# Tuning a nanobody against an anti-sigma-factor antagonist

The target is an anti-sigma-factor antagonist from Gammaproteobacteria, possibly a single domain of it: MTIKISGRFDFSKHQDFINAYKAYPKGEMGFVVDLAEAEYMDSSAMGMLLQLREHSSKVKDSVVLANGNDAINEILKIANFGKLFLIK

The starting binder is a nanobody: QVQLQESGGGLVQAGGSLTLSCAVSGLIPDIVATGWFRQAPGKEREFVAAIKSSDGSTYYTDSVKGRFTISRDNAKNTVFLQMNSLKPEDTAVYYCAARSVEIDVPPSVPELYAYWGQGTQVTVSS

Computed backbone of the complex, before any changes:
Amino acid sequence: MTIKISGRFDFSKHQDFINAYKAYPKGEMGFVVDLAEAEYMDSSAMGMLLQLREHSSKVKDSVVLANGNDAINEILKIANFGKLFLIK
Amino acid sequence: QVQLQESGGGLVQAGGSLTLSCAVSGLIPDIVATGWFRQAPGKEREFVAAIKSSDGSTYYTDSVKGRFTISRDNAKNTVFLQMNSLKPEDTAVYYCAARSVEIDVPPSVPELYAYWGQGTQVTVSS
Repeated sequence: MTIKISGRFDFSKHQDFINAYKAYPKGEMGFVVDLAEAEYMDSSAMGMLLQLREHSSKVKDSVVLANGNDAINEILKIANFGKLFLIK
Repeated sequence: QVQLQESGGGLVQAGGSLTLSCAVSGLIPDIVATGWFRQAPGKEREFVAAIKSSDGSTYYTDSVKGRFTISRDNAKNTVFLQMNSLKPEDTAVYYCAARSVEIDVPPSVPELYAYWGQGTQVTVSS
């Protein structure tokens, strides 16, 4: 399942982000978060990604973070998210 | 804080037409899908139509296909529902809903939407 983020990836998207994956059974599927159109990401978004991982199958690559710009990928690197997510 | 405001509802005779509008205001997130839902008395809220901002794809429930058209005015953050050939069974409160996260499934499930308007009454008399 692919969740696409446009513009700001922050707490303003929190409820829609939860709604996107909460309809699916816990632990049964993987997710792709497509960041190709994301321009901004903050610590709230990082928390939301961790919650998505807990909802998924909880294996390292059950959540893929794809297509982030250089600034977003630097935030992900500083947070060491490559140990928890597949970053493409 | 996002606010959705519906307008254009009213009383119309069977066979007539109405145009509903949904305006998005307030703190405006990146809205990626807007939909119309309706609720008749004693029934659950049901999907009517939706439009995705990403590719302009439109979706309709079977009972309105060919009669209703959803469209978007990019410049004004406004979505329209043109309702033609109205029937008494179209009588309901019509709700605009919006979401700021895009997913790769049809946007027909009301639980997928975080933002809702207050609704506008459409009454179709026979």

The site spans a target strand (Met1 to Ile5), a loop (Ser6 to Arg8), a helical stretch (Ser12 to Ala20) and Tyr24 in a later loop. Residues are numbered sequentially along each chain, not by an antibody scheme. Nothing here was tested at the bench: all structures and binding effects are computed.

Every mutation is in the nanobody, and each mutant is built on and compared with the best design so far, the current lead.

## Arg99 to Lys and Ala114 to Arg

Problem: What do these two mutations in the CDR3 loop do together?

Solution: The mutant is predicted to bind worse. Neither it nor the starting design can be placed reliably on the target, so contacts offer no explanation, and neither mutation can be singled out.

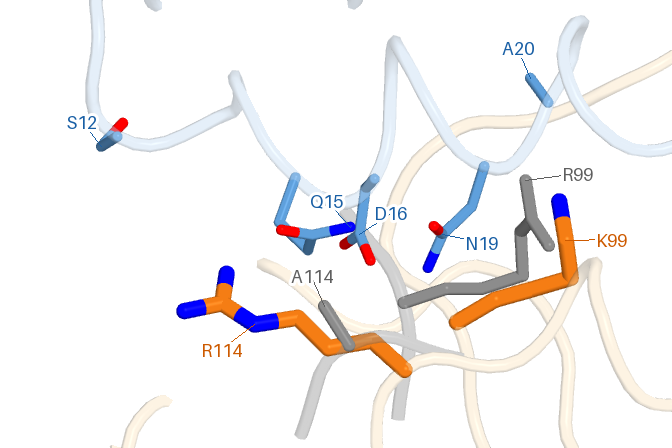
Arg99 to Lys and Ala114 to Arg near target Gln15 and Asp16, with old side chains gray, new ones orange and target residues blue. Throughout, dashed lines are the polar contacts of just the one model drawn; the discussion ignores those that don't recur across predictions.

## Leu112 to Gln

Problem: How does a polar amide fare in place of this CDR3 leucine?

Solution: Predicted affinity increases, and this becomes the current lead. The nanobody now has a credible pose, with Gln112 hydrogen bonding to the backbone of target Ala20. Leucine's side chain cannot make that bond, which may help anchor the loop.

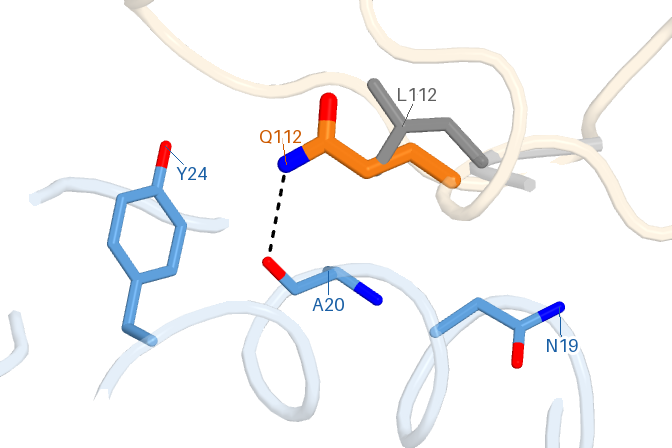
Leu112 to Gln, with target Asn19, Ala20 and Tyr24.

## Val101 to Asp

Problem: What happens with a negative charge at this CDR3 position?

Solution: The mutant is predicted to bind far worse. Val101 rests against target Lys13, Asp16 and Phe17, whereas the mutant has no dependable pose. Burying a carboxylate beside Asp16 and an aromatic ring is probably costly.

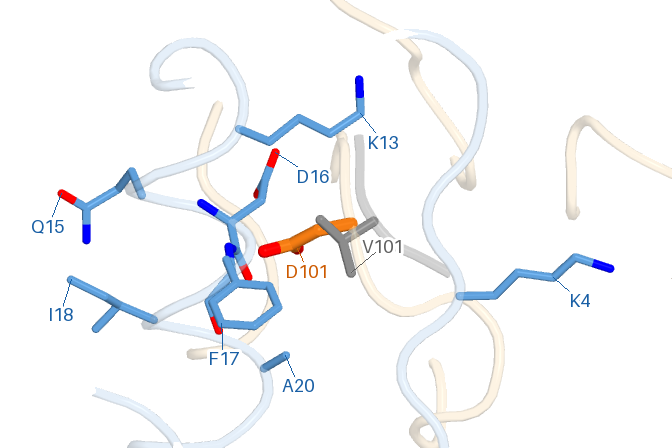
Val101 to Asp, overlaid on the earlier pose, with target Lys13, Asp16 and Phe17.

## Asp104 to Tyr

Problem: What does an aromatic ring do farther along CDR3?

Solution: Predicted affinity decreases sharply. Asp104 lies against target Thr2, bonding backbone to backbone and adding hydrogen bonds to Thr2's backbone and side chain. With tyrosine the pose becomes uncertain, perhaps because the ring is too bulky for such close pairing.

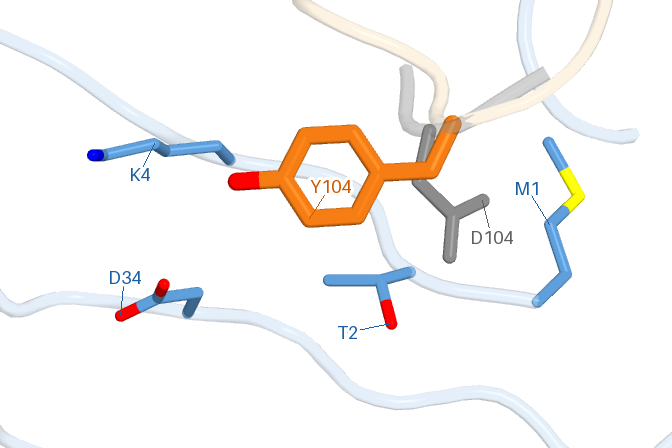
Asp104 to Tyr, with target Met1, Thr2 and Lys4.

## Asp104 to Phe

Problem: And the same ring without its hydroxyl?

Solution: This mutant is also predicted to bind far worse, and it finds no settled position. Phenylalanine shares tyrosine's bulk and cannot replace aspartate's side-chain hydrogen bonds to the target.

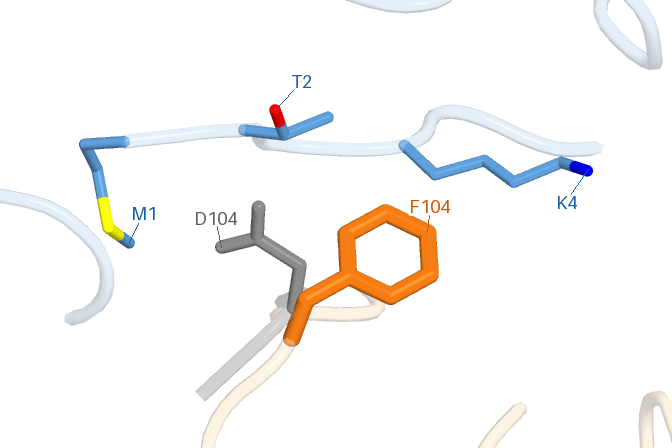
Asp104 to Phe, with target Met1, Thr2 and Lys4.

## Gln112 to Ala

Problem: What follows from trimming this side chain to a methyl group?

Solution: Predicted affinity decreases steeply. Alanine cannot supply the hydrogen bond to target Ala20, and the pose is again unreliable. Since both leucine and alanine trail glutamine, the amide itself seems to matter.

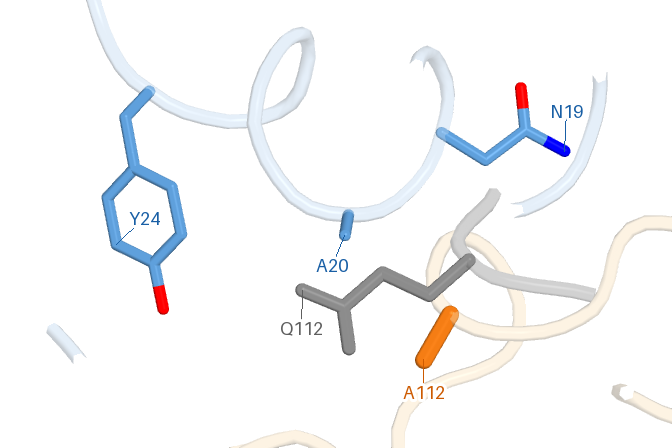
Gln112 to Ala, with target Asn19, Ala20 and Tyr24.

## Ile103 to Arg

Problem: How does a long, positive side chain fare at this CDR3 position?

Solution: The mutant is predicted to bind much worse. Ile103 touches target Met1, while the arginine version has no trustworthy placement. A charged group is probably a poor match for this greasy neighbor.

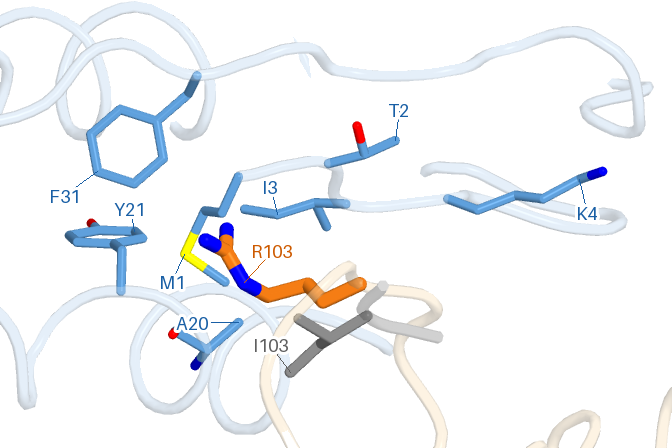
Ile103 to Arg, overlaid on the earlier pose, with target Met1, Ile3 and Ala20.

## Asp104 to Ser

Problem: What about a small, uncharged polar residue?

Solution: Predicted affinity is essentially unchanged, and the current lead keeps Asp104. Serine loses the bond to target Thr2's side chain but stays against that residue and retains both bonds to its backbone. A compact polar group appears to suffice, with or without charge.

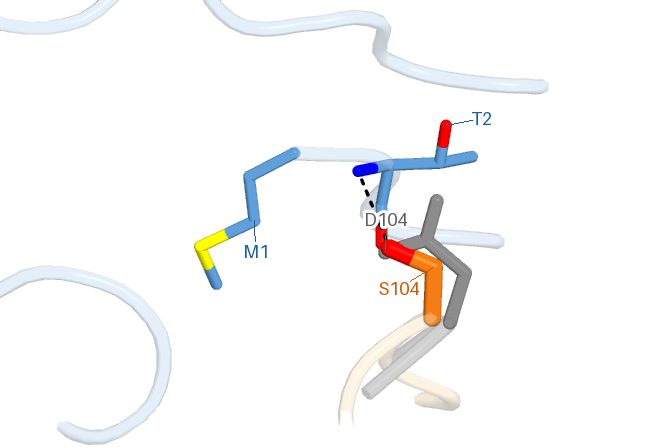
Asp104 to Ser, with target Met1 and Thr2.

## Val101 to Leu

Problem: What does a larger aliphatic side chain do here?

Solution: The mutant is predicted to bind worse. Valine's fit against target Lys13, Asp16 and Phe17 gives way to an uncertain pose. Both residues are hydrophobic, so shape may be responsible: leucine branches one carbon farther from the backbone.

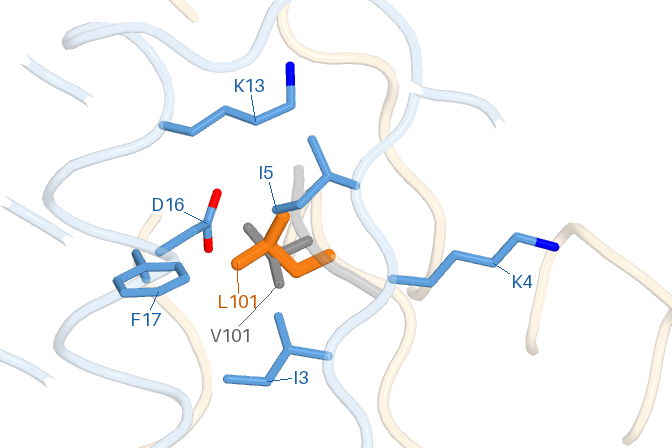
Val101 to Leu, with target Ile3, Lys13, Asp16 and Phe17.

## Val101 to Asn and Ile103 to Gln

Problem: How do two amides compare with two aliphatic residues?

Solution: Predicted affinity decreases greatly, and the mutant cannot be reliably placed. The pair removes nonpolar surface facing target Phe17 and Met1, a plausible cause, though the loss cannot be divided between the mutations.

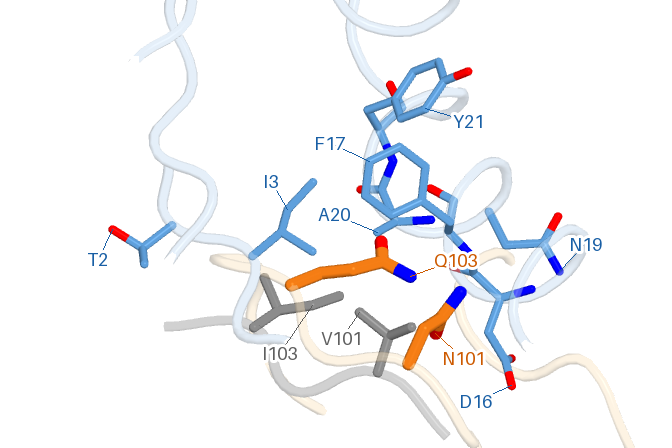
Val101 to Asn and Ile103 to Gln, overlaid on the earlier pose, with target Ile3, Asp16, Phe17 and Ala20.

## Ile103 to Leu

Problem: What comes of moving a single methyl branch?

Solution: The mutant is predicted to bind far better and becomes the current lead, keeping Gln112. Isoleucine touches only target Met1, but leucine also reaches Ile3 and Ala20. Meanwhile, nanobody Val101 trades its contact with target Lys13 for one with Ile3. Leucine's forked tip seems to fill a hydrophobic patch between the strand and the helix.

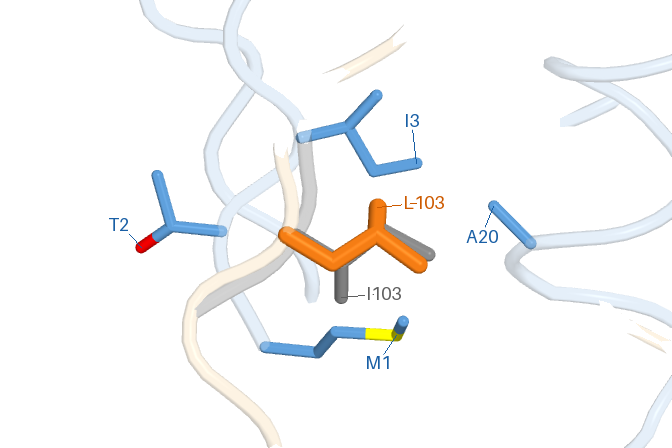
Ile103 to Leu, with target Met1, Ile3 and Ala20.

## Ser100 to Gln

Problem: How does a longer polar residue behave at this CDR3 position?

Solution: Predicted affinity decreases. Ser100 touches target Lys13 and hydrogen bonds to Asp16 through both backbone and side chain. Glutamine keeps the Lys13 contact and the backbone bond but loses the side-chain bond, probably because it is too long. A new contact between nanobody Asp30 and target Lys13 does not compensate.

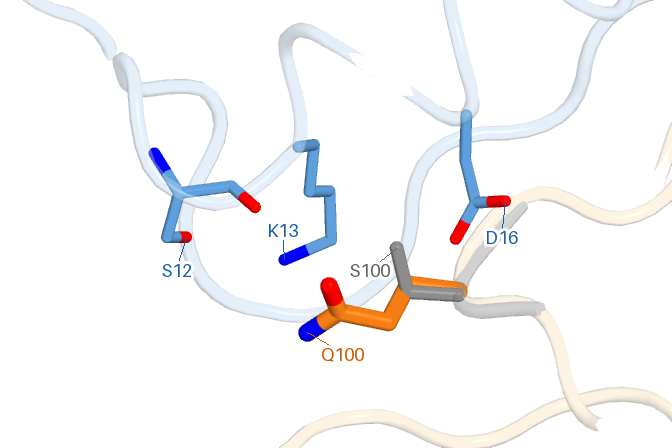
Ser100 to Gln, with target Ser12, Lys13 and Asp16.

## Val101 to Ile

Problem: What if valine grows by a carbon while keeping its branch point?

Solution: The mutant is predicted to bind about as well, so the current lead stands. Isoleucine keeps valine's contacts with target Ile3 and Asp16 and adds Lys13. Branching next to the backbone may be what suits this spot, although leucine was tried on an earlier lead.

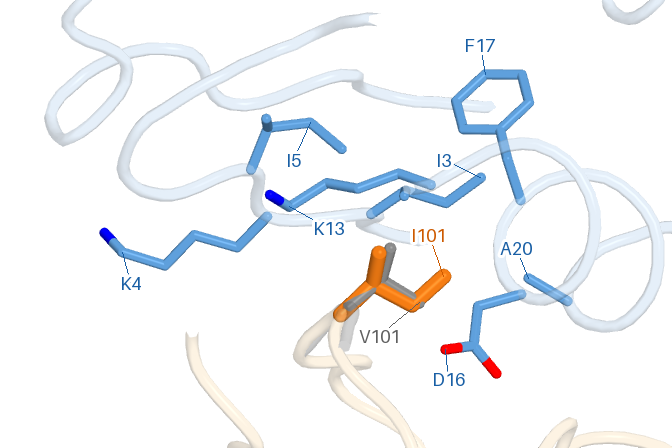
Val101 to Ile, with target Ile3, Lys13 and Asp16.

## Ala33 to Leu and Val101 to Ile

Problem: What happens when that isoleucine is paired with a CDR1 mutation?

Solution: Predicted affinity increases, and both mutations join the current lead. Ile101 touches target Ile3 and Asp16, as valine does. Because Ile101 alone is neutral, the gain points to Leu33, by itself or in combination. Neither Ala33 nor Leu33 makes lasting contact with the target, so contacts do not explain it.

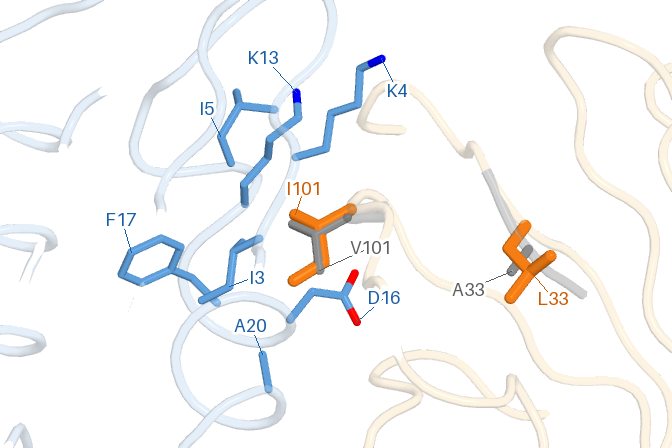
Ala33 to Leu and Val101 to Ile, with target Ile3, Lys13 and Asp16.

## Leu103 to Met

Problem: How does an unbranched hydrophobic residue compare?

Solution: The mutant is predicted to bind far worse. Leucine's fit against target Met1, Ile3 and Ala20 is replaced by a doubtful pose. Hydrophobicity alone seems insufficient, and flexible methionine may fill the patch less snugly.

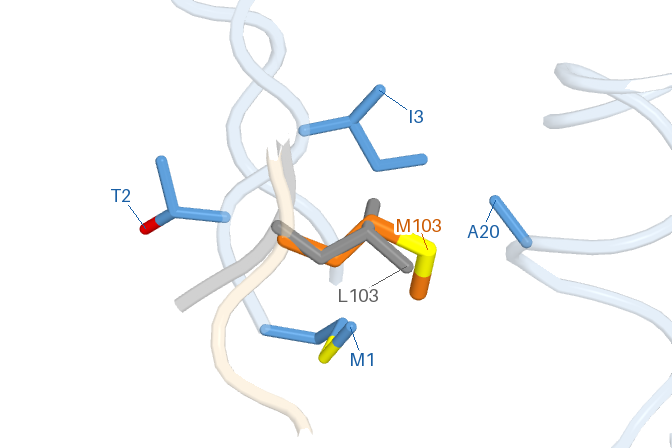
Leu103 to Met, with target Met1, Ile3 and Ala20.

## Ala114 to Arg

Problem: What does this mutation do by itself, on the current lead?

Solution: Predicted affinity decreases. Arginine still touches target Gln15 and Asp16 but loses alanine's backbone hydrogen bond to Asp16. Elsewhere, nanobody Gln112 gains a bond to target Tyr24, while Ser100 loses contact with target Lys13. The larger side chain may shift the loop, outweighing any attraction to Asp16.

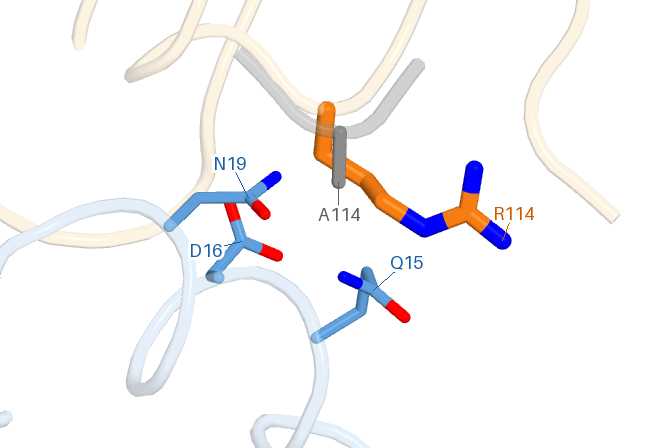
Ala114 to Arg, with target Gln15, Asp16 and Asn19.

## The final design

The best design carries Ala33 to Leu, Val101 to Ile, Ile103 to Leu and Leu112 to Gln: QVQLQESGGGLVQAGGSLTLSCAVSGLIPDIVLTGWFRQAPGKEREFVAAIKSSDGSTYYTDSVKGRFTISRDNAKNTVFLQMNSLKPEDTAVYYCAARSIELDVPPSVPEQYAYWGQGTQVTVSS

It is predicted to bind far better than the starting nanobody, with a confidently modelled interface.

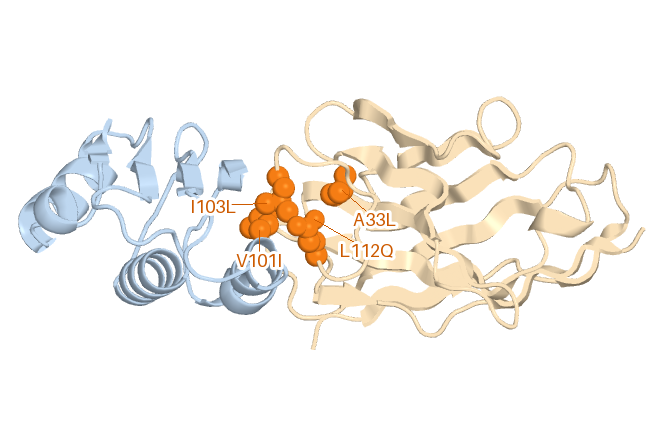
The final complex, with the target pale blue, the nanobody pale orange and side chains that differ from the start as orange spheres.

## What this target wants

The predictions favor a CDR3 that engages both strand and helix. Nanobody Glu102 and Asp104 pair backbone to backbone with target Lys4 and Thr2. Position 104 does best with a compact polar residue, Asp or Ser, and poorly with aromatic rings.

Position 103 favors leucine against target Met1, Ile3 and Ala20, well ahead of Ile, Met or Arg. Position 101 favors Val or Ile against target Ile3 and Asp16, over Leu and especially Asp.

On the helix, the predictions favor small residues at 100 and 114, where Ser and Ala hydrogen bond to target Asp16; the longer Gln and Arg each lose a bond. Position 112 favors glutamine, which reaches the backbone of target Ala20, over Leu or Ala.

In CDR1, Pro29 rests on target Ser12, and Leu33 is favored alongside Ile101 despite making no lasting target contact.